Researcher: This site on an RloB domain-containing protein from Pseudoalteromonas mixes acidic, basic and amide side chains with hydrophobic ones. A binder has to cover the greasy parts without leaving polar groups stripped of both water and partners.

The target is: MSSRKRSGSRYSKKIDIKYFIVSYEGGEDEKSYFESLKDNISRQFENLVFFTPVEKSNVHHSSPEHVLRDLEAKASSLNYRFKNDNVFGFIAFDVDHYFSNNHQKATKSVIREAKQKDISLLISNPSFDVWPLLHFENIVELDDDTQNAIKSNANQFLKKRLKLVLTNNNINLANLINYTEVALQNNQRLAFDLSDPPKQIGSSMNLLLEQISPFLIKN

The starting minibinder is: SPVEIYVSYLERMIEEGGFVTRKWIRFLIRRAQRFLREKGISPEPRRMLREFERKLERLLREMS

In silico complex, binder last:
Amino acid sequence: MSSRKRSGSRYSKKIDIKYFIVSYEGGEDEKSYFESLKDNISRQFENLVFFTPVEKSNVHHSSPEHVLRDLEAKASSLNYRFKNDNVFGFIAFDVDHYFSNNHQKATKSVIREAKQKDISLLISNPSFDVWPLLHFENIVELDDDTQNAIKSNANQFLKKRLKLVLTNNNINLANLINYTEVALQNNQRLAFDLSDPPKQIGSSMNLLLEQISPFLIKN
Amino acid sequence: SPVEIYVSYLERMIEEGGFVTRKWIRFLIRRAQRFLREKGISPEPRRMLREFERKLERLLREMS
């Protein structure tokens, strides 16, 4: 009989060890945000929940295929198997770059492979910065011209808007955890779907954050 | 209700089908079961949530 079946074990039986691993394109904003998730697993869970952001192996390669290969290489080095129900693998990439006509076939191939391997997709339209922005803005309520500017993302509109919002709130990407529920609700209102390609502003980051947010530090 | 809005949102995501995993569906089933155990949930959200849970369990069996 396992020693884990002691008199208080009913709570132990409900909480299996969980391994989260996320590979992403090597943007500074992604790095800052995903590292903050790792750094903010609450001490209560530090031996039960593990979060591994995966650094880009080659700074000159940026594609969904490379994101998937980097995930698999890191998972292999940690002996994480995606068939294991306790291992949660994710690849993150942007719509505005990888669903273009030049990349569409390669992206669809990666998506199919990820599906077969039970790896989840963290897709953001137009790009990752929509997710941090949702921590502060209910985008569905912005005027139509602003929503169209976000969607087109011309001249780095989304990155510039996010910088302004972060400055105005005196906060950085490493400190968004307390706004996670706001982001989930604002994202939900956008009715983002995973059509091929996604057409709505939004993100599938909820696939990660709904699962990991109970384990994060709450202030 | 917040439950009805949430279930409708998840149903749209699942209907697209291409990005959902077995582990995500299991997570949703467990969350639905937790919501159904809560006291004070109104009959309409409760029925909607039960139908959603049954749909998820059927989907999970089909994915294996």
């Amino acid at each position: 009989m396992s020693s884990r079946k002691r008199s208080g074990s009913r709570y132990s039986k409900k909480i299996d060890i969980k391994y989260f691993i996320v590979s992403y394109e090597g943007g500074e904003d992604e790095k800052s945000y995903f590292e903050s998730l790792k750094d903010n697993i609450s001490r209560q869970f530090e031996n039960l929940v593990f979060f591994t952001p995966v650094e880009k192996s080659n700074v000159h390669h940026s594609s969904p295929e490379h994101v998937l290969r980097d995930l698999e290489a890191k998972a292999s080095s940690l002996n994480y198997r995606f068939k294991n129900d306790n291992v949660f693998g994710f690849i993150a990439f942007d719509v505005d770059h990888y669903f273009s006509n030049n990349h569409q076939k390669a992206t669809k191939s990666v998506i199919r492979e990820a599906k077969q391997k039970d790896i989840s997709l963290l897709i953001s339209n137009p790009s990752f910065d929509v997710w941090p922005l949702l921590h502060f803005e209910n985008i569905v309520e912005l005027d139509d011209d602003t929503q169209n500017a976000i969607k087109s993302n011309a001249n780095q509109f989304l990155k510039k808007r996010l910088k302004l919002v972060l400055t105005n709130n005196n906060i950085n990407l490493a400190n968004l955890i307390n706004y996670t529920e706001v982001a989930l609700q604002n994202n939900q209102r956008l009715a983002f779907d995973l059509s091929d390609p996604p057409k709505q502003i939004g993100s599938s980051m909820n696939l990660l954050l709904e699962q990991i947010s109970p384990f994060l530090i709450k202030n | 209700s917040p439950v009805e809005i949430y279930v409708s949102y998840l149903e749209r995501m699942i209907e697209e089908g291409g990005f959902v995993t077995r582990k995500w569906i299991r997570f949703l089933i467990r969350r639905a079961q937790r919501f159904l155990r809560e006291k004070g949930i109104s009959p309409e959200p409760r029925r909607m949530l039960r139908e959603f849970e049954r749909k998820l369990e059927r989907l999970l069996r089909e994915m294996s």

How do they meet?

Modeller: All structures and binding outcomes here are computed, not measured. The 64-residue binder lays its first helix along target Gln188, Asp193 and Asn206. Its loop puts Phe19 against target Leu121 and Leu194, and its second helix reaches target Asp85, Asp118 and Glu210. Each design mutates the best so far, the incumbent, and is compared with it.

Researcher: Is Ile5→Leu/Gly18→Ser/Ile25→Val a gain-of-affinity change?

Modeller: Yes, predicted affinity improves, and this becomes the incumbent. Leu5 still only grazes target Gln188, Ser18 adds a glancing contact with target Leu121, and position 25 stays off the interface. Nearby, the binder's Gly17 backbone gains a hydrogen bond to target Lys115, and Phe19 adds packing against target Phe192 and Ser204. The loop may sit better, but no single mutation can take the credit.

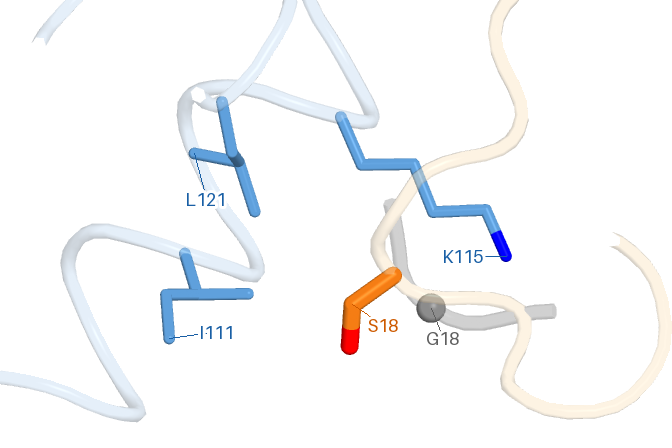
Gly18→Ser beside target Ile111, Lys115 and Leu121, with the old residue gray, the new one orange and the target's residues blue. In every panel, a dashed line is a polar contact in that particular model; the text counts only contacts that most of the models share.

Researcher: Tell me what Arg12→Val/Lys23→Glu/Phe27→Leu does to affinity for the target.

Modeller: It is predicted to lower it sharply, with no reliable binding arrangement. In the second helix, Lys23 donated hydrogen bonds to the target backbone at Phe82, Asn84 and Val87 and paired with Asp118. Glutamate cannot donate those bonds and would repel the aspartate, a plausible cause, though the other mutations may contribute.

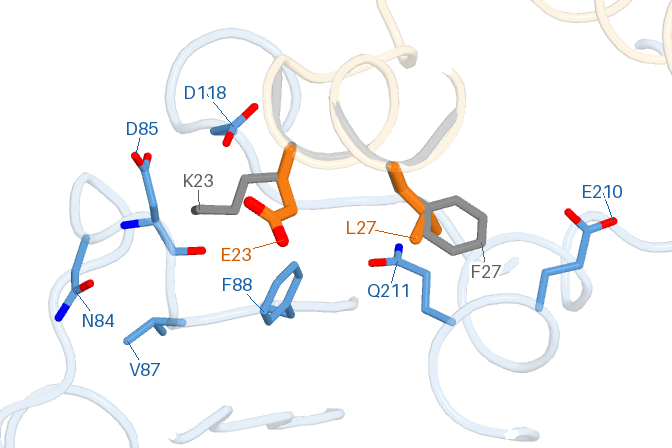
Lys23→Glu/Phe27→Leu overlaid on the incumbent's pose, near target Asp85, Asp118, Glu210 and Gln211.

Researcher: What does Tyr9→Asn/Met13→Leu/Phe27→Tyr do to the strength of the complex?

Modeller: It weakens the predicted complex greatly, leaving the binder's placement uncertain. Tyr9 lay against target Gln188 and hydrogen-bonded to Asn206, while Met13 covered target Asn206 and Leu207. Shorter side chains on the first helix may fail to span that gap.

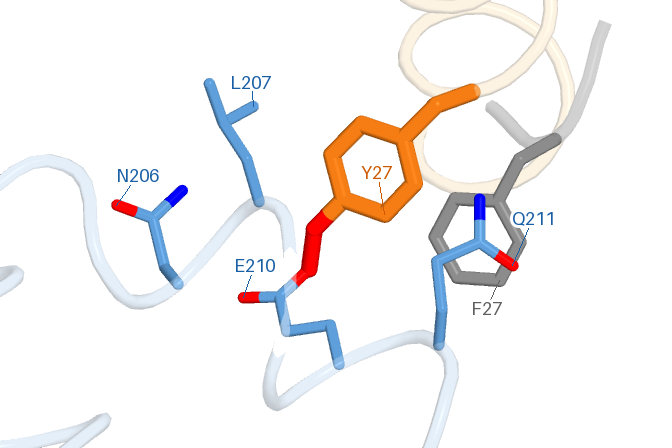
Phe27→Tyr with target Asn206, Leu207, Glu210 and Gln211.

Researcher: Does Arg12→Ile/Val20→Gln/Arg26→Asp gain affinity?

Modeller: No, predicted affinity falls steeply, and no dependable pose emerges. Arg12 and Val20 only brushed the target, but Arg26 formed a salt bridge with target Asp85. Turning that attraction into repulsion is the likeliest explanation.

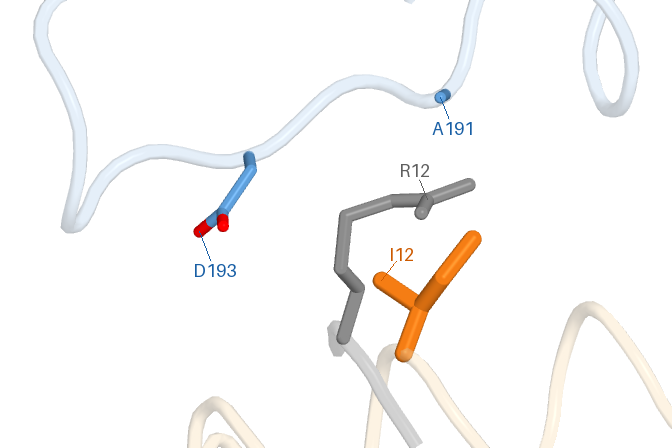
Arg12→Ile overlaid on the incumbent's pose, near target Ala191 and Asp193.

Researcher: Tell me how Met13→Asn/Phe19→Tyr/Lys23→Asn affects affinity.

Modeller: It lowers predicted affinity. Asn13 trades methionine's packing for a hydrogen bond to the target's Phe192 backbone. Tyr19 keeps target Leu121 and Leu194 but loses Phe192, Ser204 and Leu207. Asn23 retains the bond to target Val87 while giving up the other backbone bonds and the Asp118 salt bridge, suggesting that a short, neutral amide only partly replaces lysine.

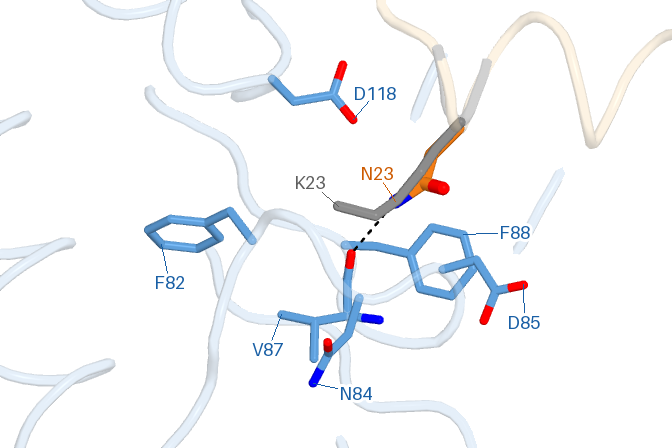
Lys23→Asn among target Phe82, Asn84, Val87 and Asp118.

Researcher: What does Met13→Leu/Arg22→Val/Arg26→Lys do to the complex?

Modeller: It is expected to weaken it severely, with no convincing placement. Lys26 conserves the charge, and Arg22 bonded to target Asp118 through its backbone, so the old contacts explain little. Valine may suit the helix poorly. Both designs containing Leu13 lack a reliable pose, which casts suspicion on it without isolating it.

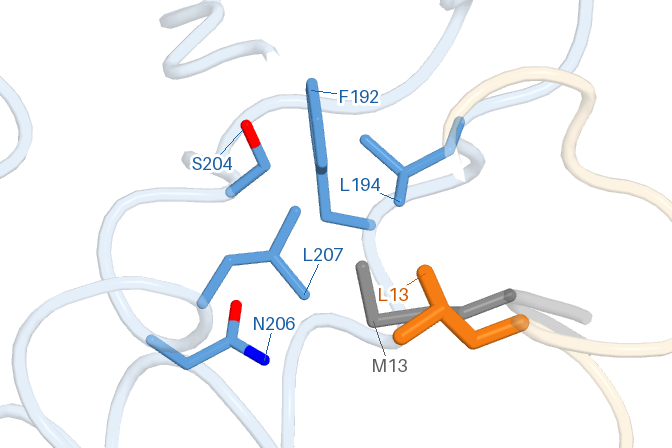
Met13→Leu near target Phe192, Leu194, Asn206 and Leu207.

Researcher: Is Glu16→Phe/Phe19→Tyr/Arg26→Lys a gain-of-affinity combination?

Modeller: No, it reduces computed affinity. Phe16 removes a negative charge beside target Asp193, and Lys26 keeps the bridge to target Asp85. However, Tyr19 shifts from target Phe192, Ser204 and Leu207 toward Ile111 and Ile123. In this setting, the altered loop packing may outweigh the relief from repulsion.

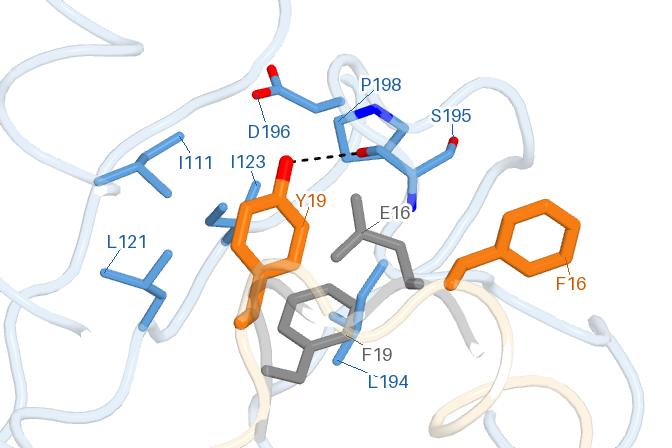
Glu16→Phe/Phe19→Tyr with target Ile111, Leu121, Ile123, Leu194 and Ser195.

Researcher: Tell me what Leu5→Ser/Arg12→Tyr/Phe19→Trp does to affinity.

Modeller: It lowers predicted affinity a great deal. Tyr12 gains a hydrogen bond to target Asp193, but Trp19 loses target Phe192, Ser204 and Leu207, and the binder's Tyr9 and Met13 lose their interactions with target Asn206. The bulky indole may be displacing the neighbouring helix.

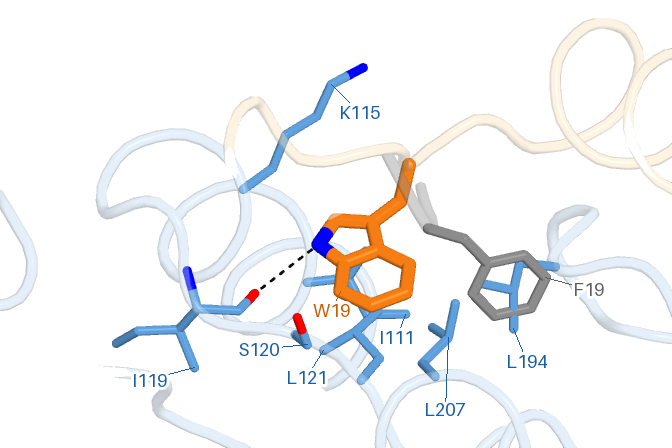
Phe19→Trp near target Lys115, Leu121, Leu194 and Leu207.

Researcher: What does Tyr6→Trp/Phe19→Tyr/Trp24→Tyr do to the strength of the complex?

Modeller: It strengthens the modelled complex and becomes the incumbent. Trp6 preserves the hydrogen bond to target Glu210. Tyr24 keeps target Leu207, adds Gln211 and also bonds to Glu210, so it offers both a packing ring and a donor. Tyr19 now rests on target Lys115 and Leu121, and Leu5 settles against target Gln185, Gln188 and Arg189, although Met13 leaves target Asn206 and Leu207. Tyr19 also appeared in two losing designs, so its partners here may supply the gain or help accommodate it.

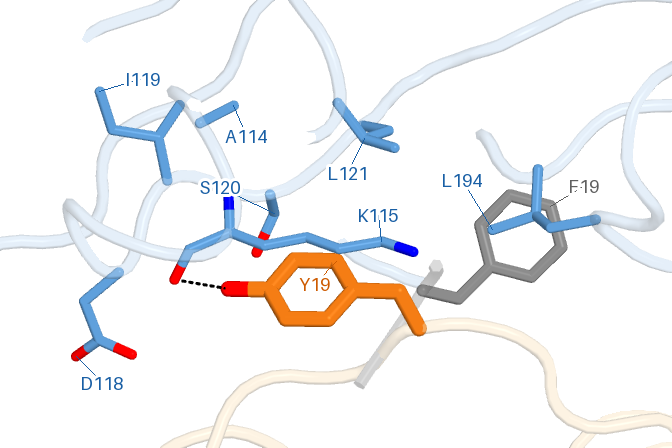
Phe19→Tyr with target Lys115, Asp118, Leu121 and Leu194.

Researcher: Does Pro2→Ala/Thr21→Ala/Glu44→Lys bring a gain in affinity?

Modeller: No, predicted affinity drops sharply, and the pose becomes unreliable. The loop's Thr21 sat against target Asp118 and Ser120, which alanine may be too small to do. Pro2 hardly met the target and Glu44, in the third helix, had no stable contact, so the size of the loss is not well explained.

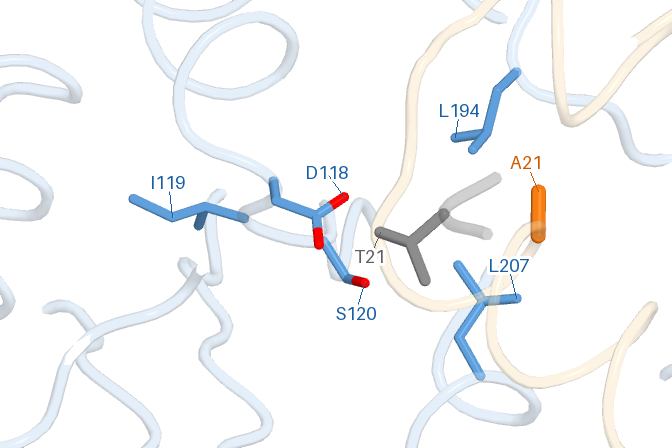
Thr21→Ala overlaid on the incumbent's pose, beside target Asp118, Ile119 and Ser120.

Researcher: Tell me how Leu5→Glu/Ile14→Leu/Ser18→Thr changes affinity.

Modeller: It lowers it in the prediction. Glu5 merely skims target Gln188, losing leucine's broader packing. Position 14 stays off the interface, and Thr18 touches target Leu194 without serine's hydrogen bond. The binder's Lys23 also loses its bridge to target Asp118, so several losses probably add up.

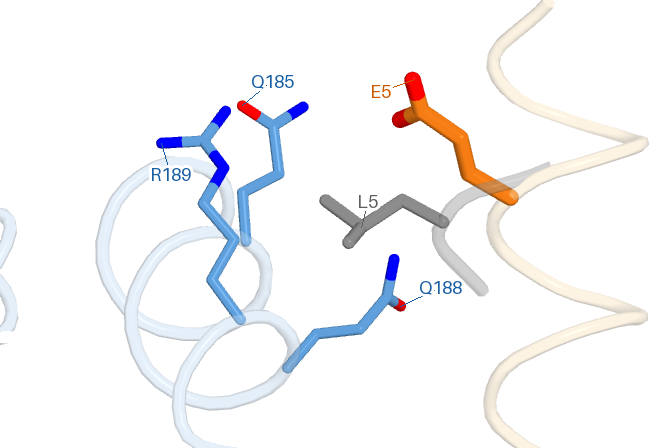
Leu5→Glu facing target Gln185, Gln188 and Arg189.

Researcher: What does Tyr9→Phe/Glu16→Tyr/Tyr24→Ser do to the complex?

Modeller: It greatly weakens the predicted complex. Phe9 still packs but, lacking the hydroxyl, loses hydrogen bonds to target Asn187, Asn206 and the Ser203 backbone. Ser24 bonds to target Ser120 and abandons Leu207, Glu210 and Gln211, while Tyr16 moves onto target Leu194 and Ser195. The two replaced tyrosines probably mattered for combining reach, packing and hydrogen bonding.

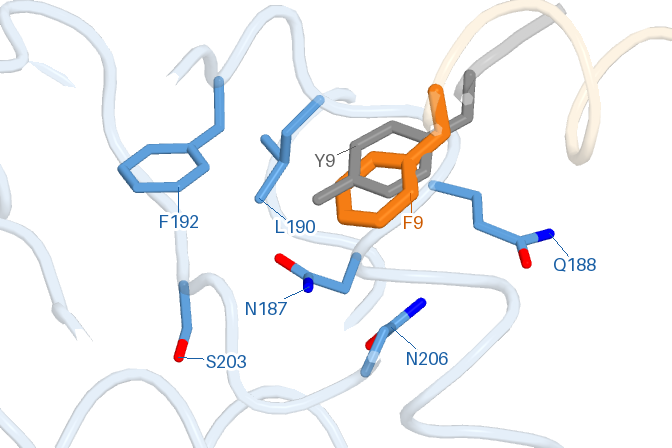
Tyr9→Phe among target Asn187, Gln188, Ser203 and Asn206.

Researcher: Is Leu5→Arg/Glu16→Asp/Arg26→Lys a gain-of-affinity change?

Modeller: No, it reduces expected affinity. Arg5 loses target Gln185 and brings positive charge close to Arg189. The shorter Asp16 no longer holds contact with the target, while Lys26 maintains its salt bridge. Repulsion and lost packing are both plausible costs.

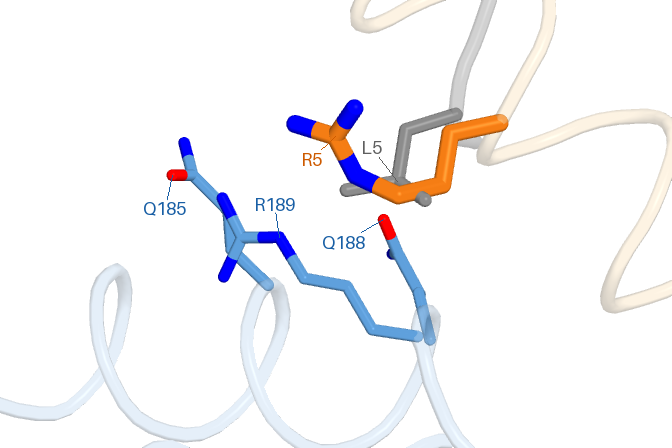
Leu5→Arg facing target Gln185, Gln188 and Arg189.

Researcher: Tell me what Pro2→His/Met13→Tyr/Phe27→Gln does to affinity.

Modeller: It lowers predicted affinity drastically, with no trustworthy docking. Met13 lay against target Asp193, and Phe27 against target Glu210 and Gln211. A rigid ring may not fit where flexible methionine did, and glutamine lacks phenylalanine's broad face, but their effects cannot be separated.

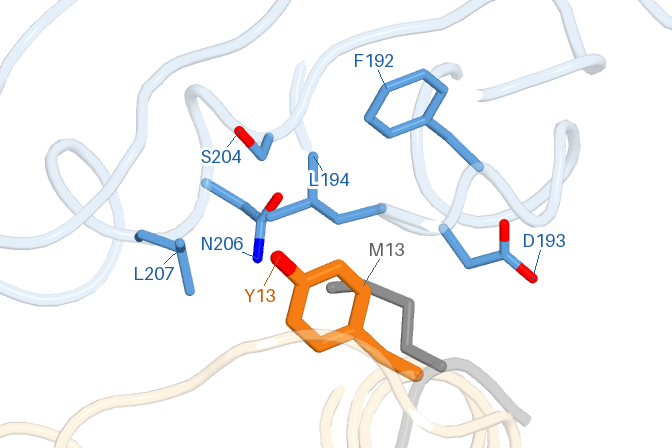
Met13→Tyr near target Phe192, Asp193, Leu194 and Leu207.

Researcher: What does Ser18→Thr/Thr21→Pro/Arg31→Lys do to the strength of the complex?

Modeller: It weakens the modelled complex. Thr18 keeps the bond to target Leu194 this time, and Lys31 keeps the bridge to target Glu210. Pro21 loses packing against target Asp118, and Tyr19 exchanges target Leu121 for a hydrogen bond to Asp118. Proline's constrained backbone may reshape the loop.

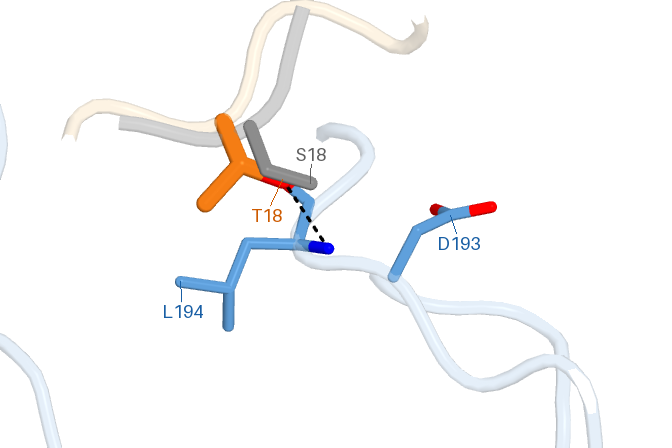
Ser18→Thr beside target Asp193 and Leu194.

Researcher: Does Leu10→Asn/Thr21→Phe/Lys23→Tyr gain affinity?

Modeller: No, computed affinity is far lower, and the binder finds no clear position. Tyrosine cannot reproduce Lys23's salt bridge to target Asp118 or its cluster of backbone bonds. Phe21 may also crowd the loop, and Asn10, replacing a leucine that scarcely reached the target, could disturb the binder's fold.

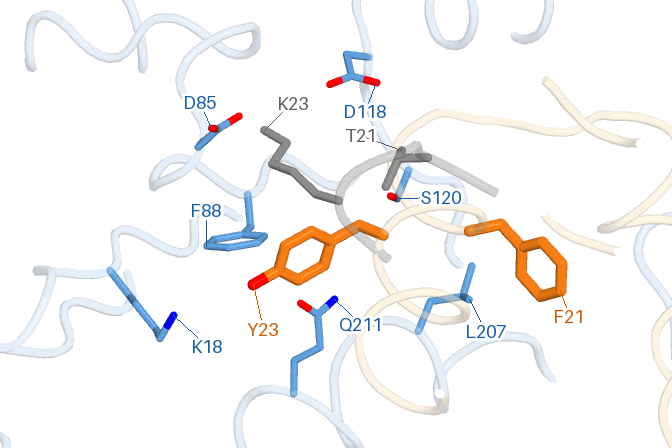
Thr21→Phe/Lys23→Tyr overlaid on the incumbent's pose, near target Asp85, Phe88, Asp118 and Ser120.

Researcher: Tell me how Arg12→Ser/Phe27→Gln/Arg31→Leu affects affinity.

Modeller: It is predicted to lower it greatly. Ser12 loses arginine's hydrogen bond to the target's Leu190 backbone. Gln27 shifts from target Glu210 to Phe88, and Leu31 cannot form the salt bridge to target Glu210. Loosening both helices at once probably explains the loss.

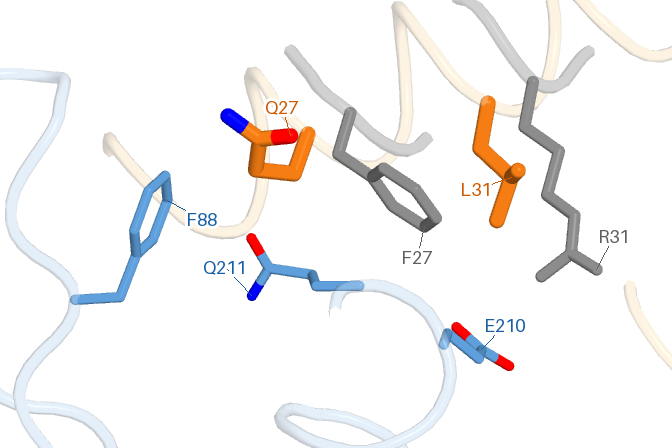
Phe27→Gln/Arg31→Leu with target Phe88, Glu210 and Gln211.

Researcher: Which design is best overall?

Modeller: The one carrying Ile5→Leu/Tyr6→Trp/Gly18→Ser/Phe19→Tyr/Trp24→Tyr/Ile25→Val. It is predicted to bind far better than the start, with a confidently modelled interface.

Its sequence is: SPVELWVSYLERMIEEGSYVTRKYVRFLIRRAQRFLREKGISPEPRRMLREFERKLERLLREMS

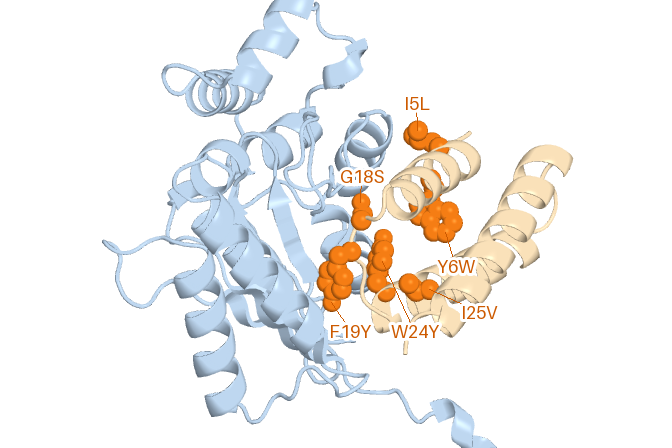
The whole final complex, with the target pale blue, the binder pale orange and side chains that differ from the start as orange spheres.

Researcher: What does this target want from a binder?

Modeller: Since the mutations came in groups, each preference is an inference. The predictions favor positive side chains on the second helix facing the target's acids: Lys23 at Asp118 and nearby backbone carbonyls, Arg26 at Asp85, and Arg31 at Glu210. They also favor aromatics that can hydrogen-bond, with Tyr9 at target Asn187 and Asn206, and Trp6 and Tyr24 at target Glu210, where the binder's Phe27 adds packing.

Along the first helix, they favor hydrophobic Leu5, a long donor in Arg12 and flexible Met13. In the loop, they favor small, polar Ser18 and Thr21 around a single aromatic ring at 19, with tyrosine succeeding only alongside Trp6 and Tyr24. They disfavor acids at binder positions 23 and 26, charge at 5, extra bulk at 13 or 21, tryptophan at 19, and removing the hydrogen-bonding tyrosines at 9 and 24.